Engineer: The target is the tail assembly chaperone from Kitasatospora cheerisanensis KCTC 2395.

Target sequence: MTNTPVSLAGLMQEAEQTYTGLPIELRAGGTATLLNPVMLDDETREHAVELMAALDAADGTSIGDQVDAVRTALVSVADDQDAVHEEIRDWPVPALLLVLQHYMKAVQLGEASSSSS

Starting minibinder sequence: SREFMEFLARISPRLGNSLLAYIIEQLEEVDEEDEEKREELKTALSIVIDFLEFVDEFKEEMKKEEENN

A model of the two together, with the target as the first chain:
């Protein structure tokens, strides 16, 4: 029999299952997701590039700048940036590092799932 | 996305080493009698060390994928 028609919604759902992000439960209620970079729109991806540059620059500066860079990084990949910003603004440094580690792991696992050969 | 993951692999050990140095400095400053703060800092130290080890594994996994492609 012939192929079933594809839809944008179905393709987007398939992409979300392939390029996983990291969901974060919000104390204010609900969930936000730190998105896999593949799932970012162009504007958000541009801000993420600026974040990478800021994070790279922070290595040679004060620890405070590096902490700010981590918070900025996490917010810049969020599907709800205001919500994530409000949630993590008072997280201690170890929590920020842990969520960054979880995010990198989630992105890595999503990349591994989409790799074929 | 490969470019993004390579960036994370490059920047993450620098961040981890900076945080390691910071936590060690904080451990030297904390009052030895402040058990709660000392335990918090030791937990943070363990987290940073685990993070750096994870970054090494992350970089190794990227190398494997590159060689398999």
């Amino acid at each position: 029999m012939t192929n079933t028609p594809v839809s944008l919604a179905g393709l987007m759902q398939e992409a979300e299952q392939t390029y996983t992000g990291l969901p974060i439960e919000l104390r204010a209620g609900g969930t936000a997701t730190l998105l896999n970079p593949v799932m970012l729109d162009d504007e958000t991806r541009e801000h993420a590039v600026e974040l990478m540059a800021a994070l790279d620059a922070a290595d040679g500066t004060s620890i405070g700048d590096q902490v700010d860079a981590v918070r900025t990084a996490l917010v810049s990949v969020a599907d709800d940036q205001d919500a994530v910003h409000e949630e993590i603004r008072d997280w201690p440094v170890p929590a920020l590092l842990l969520v960054l580690q979880h995010y990198m792991k989630a992105v890595q696992l999503g990349e591994a799932s989409s790799s074929s050969s | 996305s490969r470019e993004f993951m390579e960036f994370l692999a490059r920047i993450s050990p620098r961040l981890g080493n900076s945080l390691l140095a910071y936590i060690i400095e904080q451990l030297e400053e904390v009052d030895e009698e402040d058990e709660e703060k000392r335990e918090e800092l030791k937990t943070a130290l363990s987290i940073v060390i685990d993070f750096l080890e994870f970054v090494d594994e992350f970089k190794e996994e990227m190398k494997k994928e590159e060689e398999n492609n």

Analyst: All structures and binding effects here are computed predictions, not measurements.

Engineer: What is the expected affinity change for the binder's E57->D variant?

Analyst: None to speak of. Position 57 is on the binder's second helix, and neither glutamate nor the shorter aspartate keeps in contact with the target. The starting sequence remains the working design.

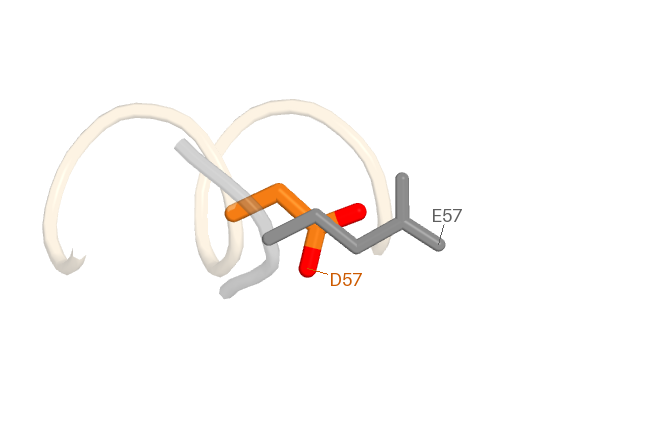
E57->D is shown with the old side chain gray and the new one orange, and no target residue, blue in other close-ups, is near enough to draw. Dashes in these pictures mark polar contacts in a single prediction; some don't hold up in repeat predictions, and the text doesn't count them.

Engineer: Suppose F7->W and F51->Y are introduced together. What happens to binding?

Analyst: It probably weakens. F7, on the first helix, rests against target M52 and D56, while F51, on the second, meets target L97, L100 and Q101. Both replacements add bulk and a polar group, but neither can be placed reliably, so the cause stays open.

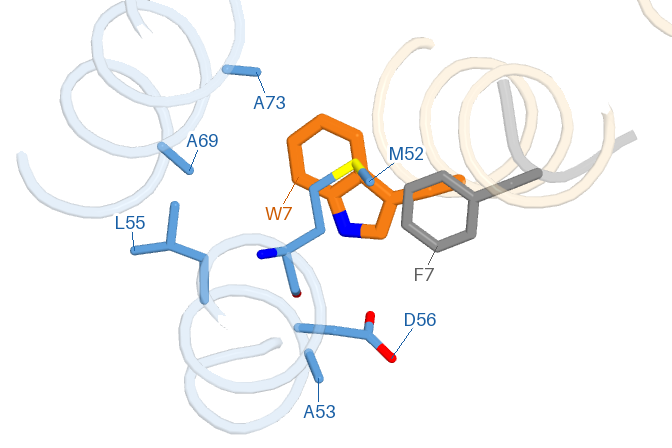
F7->W is shown with target M52, L55, D56 and A73.

Engineer: Say whether F54->V raises predicted binding.

Analyst: It does, and V54 enters the working design. On the second helix, valine touches target Q101, M104 and K105, as the ring does. On the first helix, M5 gains target P37, F7 gains target A73 and I11 gains target Q66, while L8 loses target M104. The smaller side chain may let that helix settle differently.

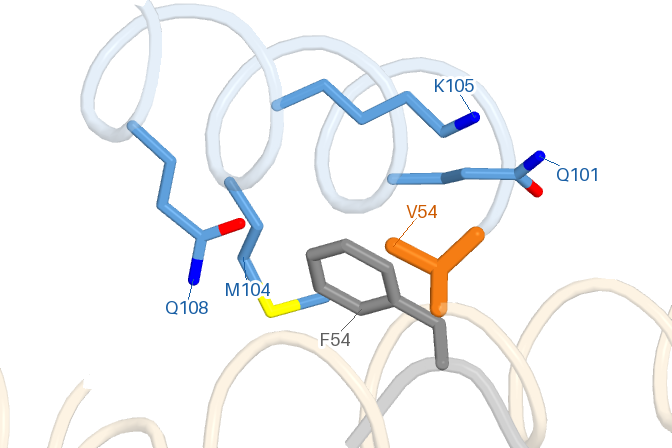
F54->V is shown with target Q101, M104, K105 and Q108.

Engineer: What affinity change is expected from V54->L?

Analyst: A large decrease, so valine stays. Leucine keeps target Q101 and K105 but loses M104. Binder S1, I11 and L15 also lose target P37, Q66 and V67, respectively. Both side chains are hydrophobic, which suggests that length and branching matter here.

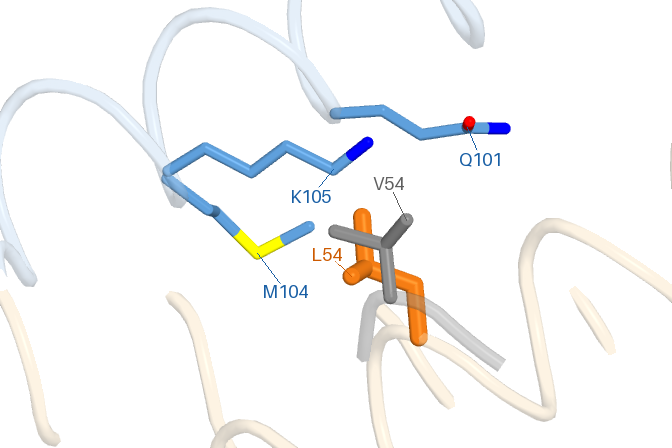
V54->L is shown with target Q101, M104 and K105.

Engineer: Suppose the binder carries F58->H. How does it fare?

Analyst: It probably binds far more weakly. F58, a turn further along the second helix, lies against target M104 and Q108, which histidine only grazes. Binder S1, F7 and I11 lose contacts too. A smaller, more polar ring seems a poor cover for the target's methionine.

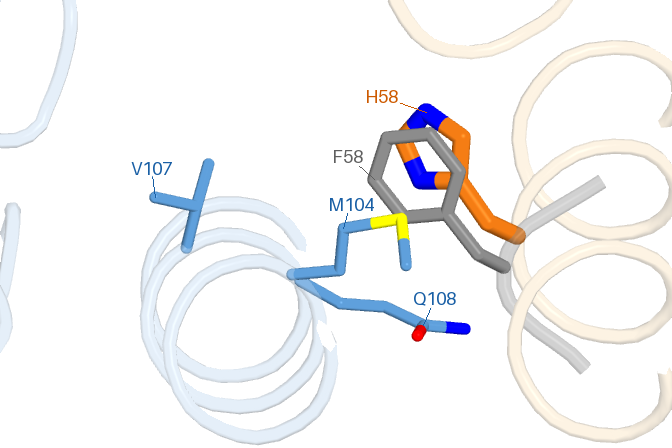
F58->H is shown with target M104, V107 and Q108.

Engineer: Does F58->Y raise predicted binding?

Analyst: It doesn't; it lowers it, though less than histidine does. Tyrosine still meets target M104 and Q108, so the contacts don't explain the drop. Its hydroxyl may be costly to shield from water.

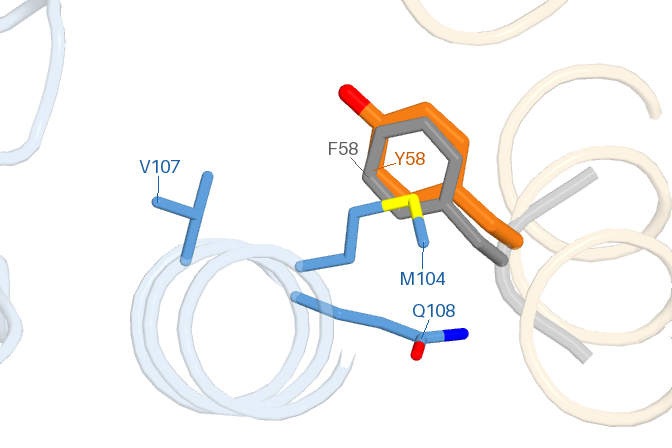
F58->Y is shown with target M104, V107 and Q108.

Engineer: What is the expected change for F58->Q?

Analyst: A large decrease, and F58 stays. Glutamine has no dependable modelled position to compare with the ring's seat on target M104 and Q108. Taken with histidine and tyrosine, this suggests that the site prefers a nonpolar side chain.

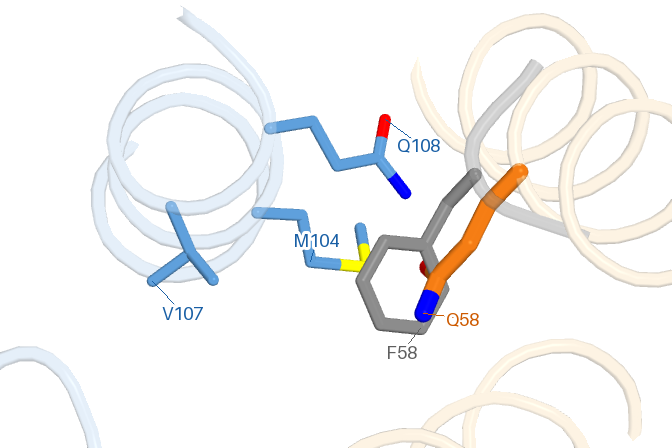
F58->Q is shown with target M104, V107 and Q108.

Engineer: Suppose R14->K is introduced. What happens to binding?

Analyst: It likely improves, and K14 joins V54 in the working design. Arginine at this first-helix position leans on target Q66, whereas lysine forms a salt bridge with target D59. Both are positive, so the gain plausibly comes from where lysine places its charge.

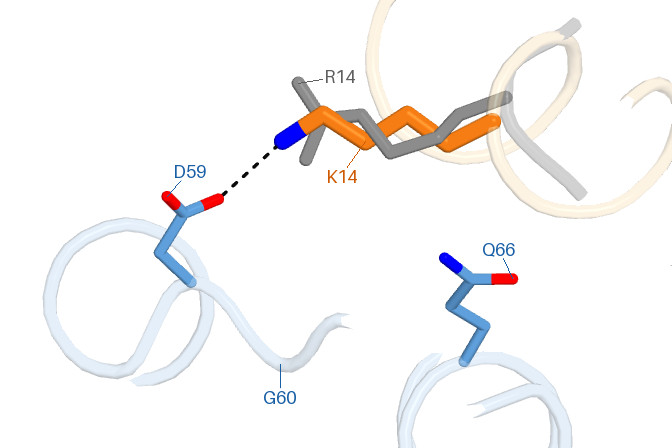
R14->K is shown with target D59, G60 and Q66.

Engineer: Say whether E6->M with F51->L raises binding.

Analyst: It doesn't; predicted binding falls steeply. E6, on the first helix, has no lasting target contact, while F51 sits against target L97 and L100. The placement of both new side chains is uncertain. Losing the ring is a reasonable suspect, but this variant cannot separate the two replacements.

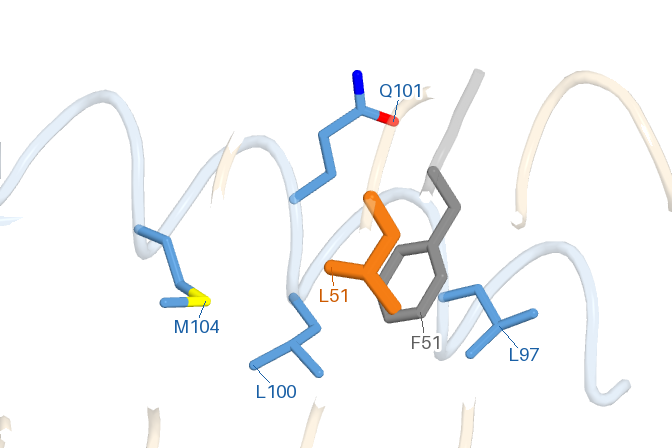
F51->L is shown with target L97, L100, Q101 and M104.

Engineer: What affinity change is expected from V54->F, restoring the original residue?

Analyst: A large decrease, so the working design keeps valine. Either residue contacts target Q101, M104 and K105. With the ring, binder L8 gains target M104 and binder I47 gains target P94, but binder S1, F7 and I11 lose target P37, A73 and Q66. Again, bulk at 54 appears to affect how the first helix sits.

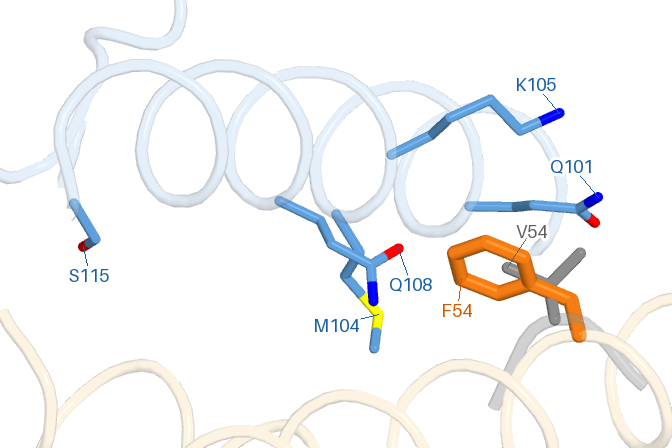
V54->F is shown with target Q101, M104, K105 and Q108.

Engineer: Suppose F51->H and E53->K go in together. What happens?

Analyst: Binding probably weakens a great deal. Histidine keeps the phenylalanine's contacts with target L97 and L100 and adds Q101, and binder L15 gains a backbone hydrogen bond to target Q66. Position 53, on the second helix, holds no contact with either charge. A polar ring among leucines may be the problem, though the charge reversal could contribute.

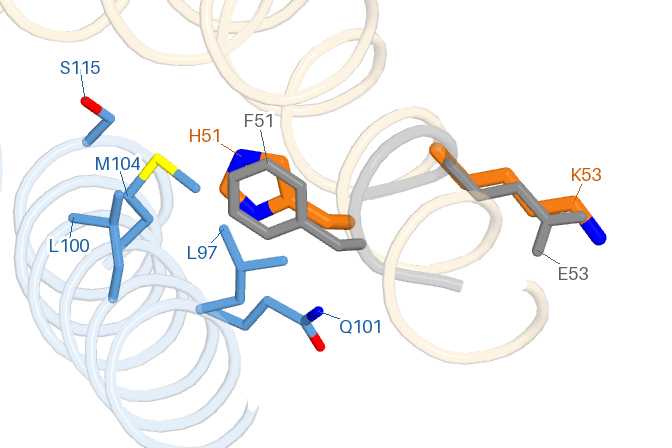
F51->H and E53->K are shown with target L97, L100, Q101 and M104.

Engineer: Does A44->F combined with V54->F raise predicted binding?

Analyst: It does, and both enter the working design alongside K14. A44, on the second helix, makes no sustained contact, but F44 reaches target V93 and P94. Position 54 keeps target Q101, M104 and K105. Binder K14 adds a hydrogen bond to the backbone of target G60 and a contact with target Q66, while binder V55 loses target M104.

V54->F alone is strongly unfavorable in the same background, so the credit goes to F44, probably for covering a hydrophobic patch beyond alanine's reach. How F44 would fare with V54 is unknown.

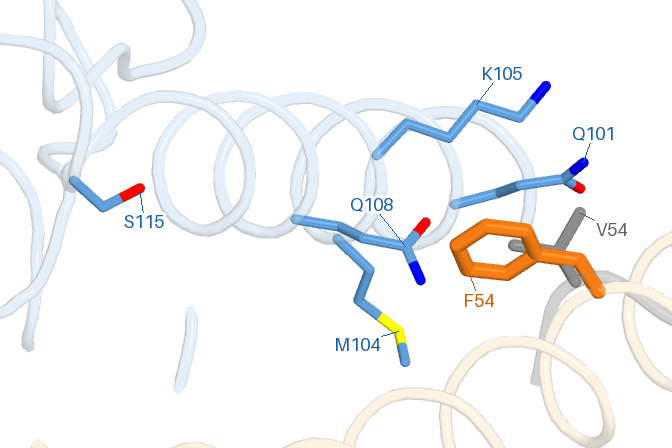
V54->F is shown with target Q101, M104, K105 and Q108.

Engineer: What is the expected affinity change for F54->W with F58->L?

Analyst: A large decrease. Tryptophan retains target Q101, M104 and K105, but leucine only skims target M104 and Q108, which F58 covers. Binder I11 loses target Q66 and A69, and binder K14 loses its hydrogen bond to target G60. Too much bulk at 54, too little reach at 58, or both could be responsible.

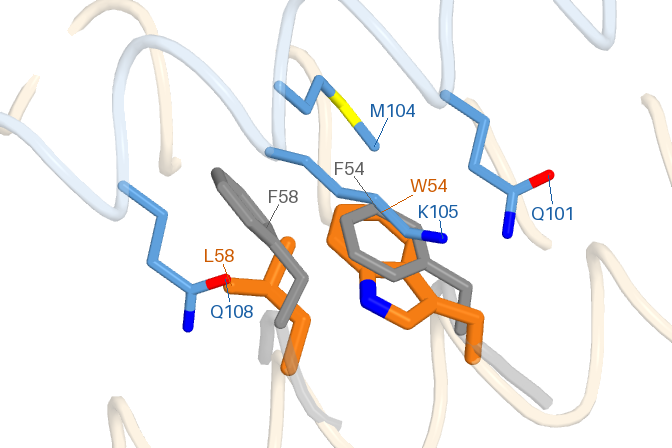
F54->W and F58->L are shown with target Q101, M104, K105 and Q108.

Engineer: Suppose the binder takes K14->F and F58->Y. What happens to binding?

Analyst: It probably weakens. F14 gives up the salt bridge to target D59 and the hydrogen bond to target G60, and hardly reaches target Q66. Y58 keeps target M104 and Q108. Binder M5 gains contacts as F7 and I11 lose some. Losing lysine's polar interactions looks costly, but F58->Y alone is unfavorable in an earlier background, so each one's share is unclear.

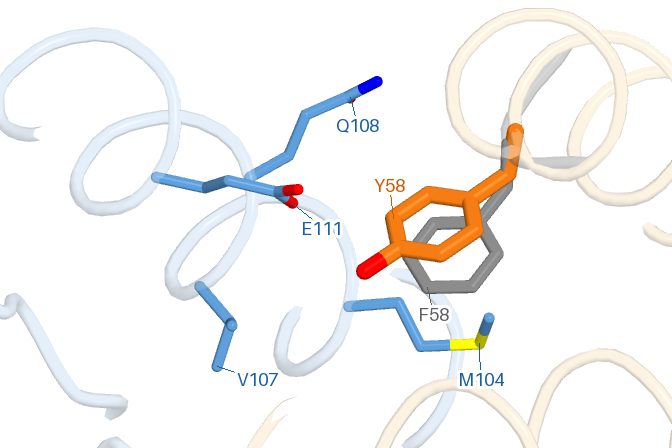
F58->Y is shown with target M104, V107, Q108 and E111.

Engineer: Say whether F51->L on its own raises binding.

Analyst: It doesn't; modelled binding drops sharply. Phenylalanine presses against target L97 and L100, whereas leucine just brushes L97 and Q101. Small shifts follow elsewhere, including binder I11 leaving target A69. Hydrophobicity alone seems insufficient at 51, where the ring's reach and broad face probably matter.

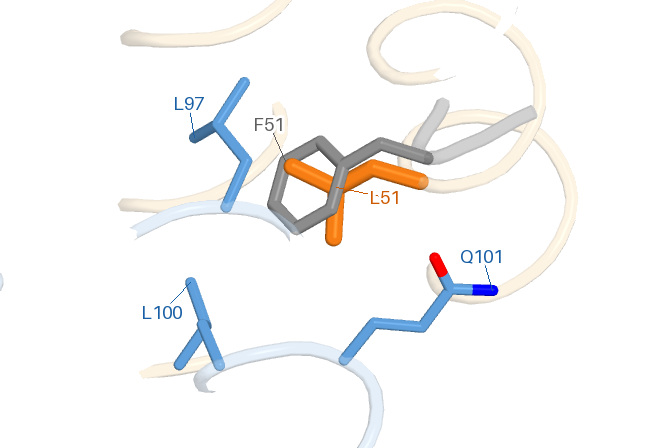
F51->L is shown with target L97, L100 and Q101.

Engineer: What affinity change is expected from F7->N?

Analyst: Hardly any, and the working design keeps F7. The ring touches target M52, L55, D56 and A73, while asparagine retains only M52. Nearby, binder F4 trades target Y103 for A48, binder M5 gains target Y103 and M104, and binder I11 loses target Q66 and A69. The gains may compensate, but the contacts don't clearly explain this tolerance.

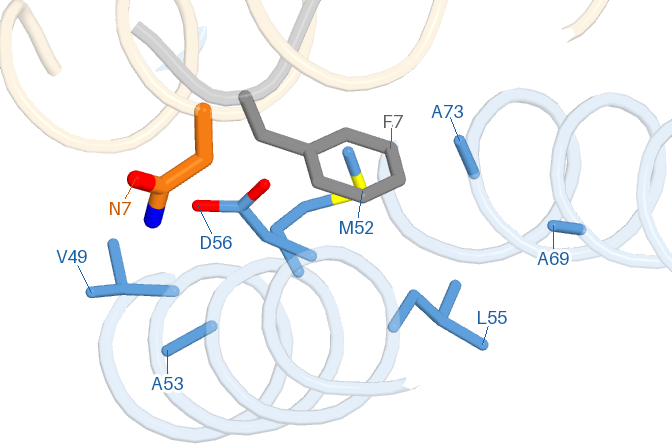
F7->N is shown with target M52, L55, D56 and A73.

Engineer: Suppose E61->Q is introduced. What happens to binding?

Analyst: Probably little change at all, so E61 stays. Both side chains lie against target Q108 from the far end of the second helix. They are similar in shape, and the contact apparently needs no negative charge.

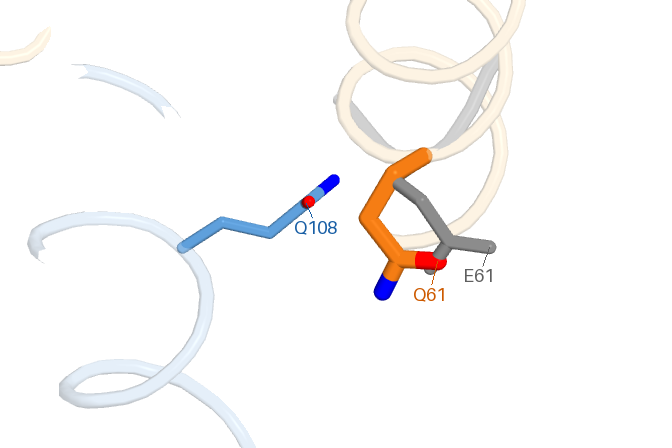
E61->Q is shown with target Q108.

Engineer: Does S1->V raise predicted binding?

Analyst: It doesn't; it lowers it greatly. Serine, in the loop at the binder's amino terminus, lightly touches target P37 and R45. Valine sits more firmly against target P37 and V38, but binder K14 loses its hydrogen bond to target G60 and its contact with target Q66. A new grip at one end may shift the rest of the first helix.

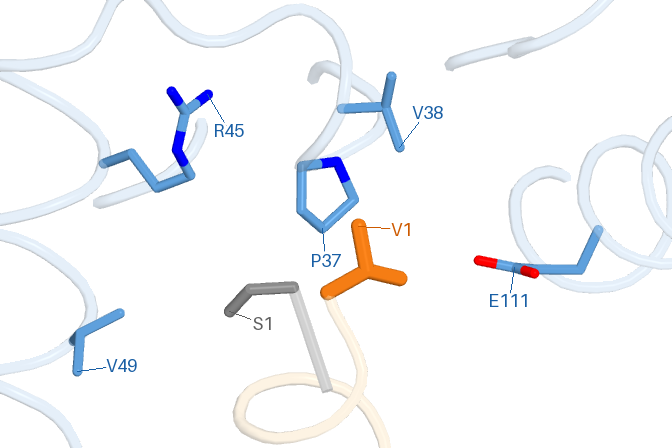
S1->V is shown with target P37, V38 and R45.

Engineer: Which design is best overall?

Analyst: The working design carrying R14->K and A44->F, with position 54 back at its original phenylalanine. It is predicted to bind far better than the start, and its interface is modelled with confidence.

Final sequence: SREFMEFLARISPKLGNSLLAYIIEQLEEVDEEDEEKREELKTFLSIVIDFLEFVDEFKEEMKKEEENN

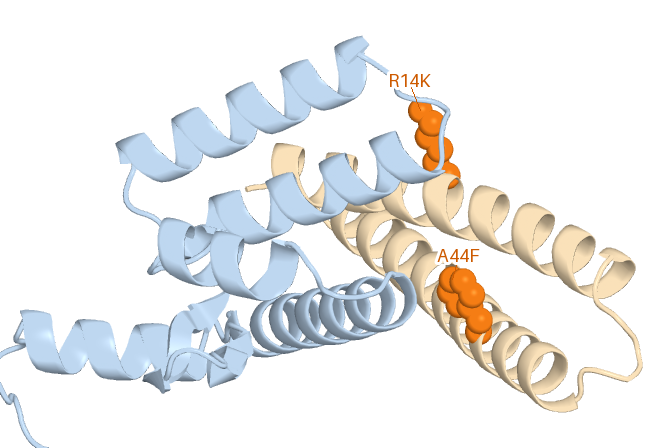
The whole final complex is shown with the target pale blue, the binder pale orange and the side chains that differ from the start as orange spheres.

Engineer: What does this target want from a binder?

Analyst: The predictions favor a row of nonpolar rings on the binder's second helix: F44 on target V93 and P94, F51 on target L97 and L100, and F58 on target M104 and Q108. Position 54 does better with valine than with leucine or phenylalanine when 44 is alanine, although the best design pairs F54 with F44.

On the first helix, they favor lysine at 14, reaching target D59 and the backbone of G60. Binder F4, L8, L15 and L19 supply hydrophobic contacts, R10 forms a salt bridge with target D56, and S18 hydrogen-bonds to target Q66, though no variant tests these.

They disfavor leucine at 51, polar side chains at 58 and valine at 1, while asparagine at 7, aspartate at 57 and glutamine at 61 make little difference. An added contact is no guarantee of a predicted gain, so each replacement is best judged by how both helices sit afterward.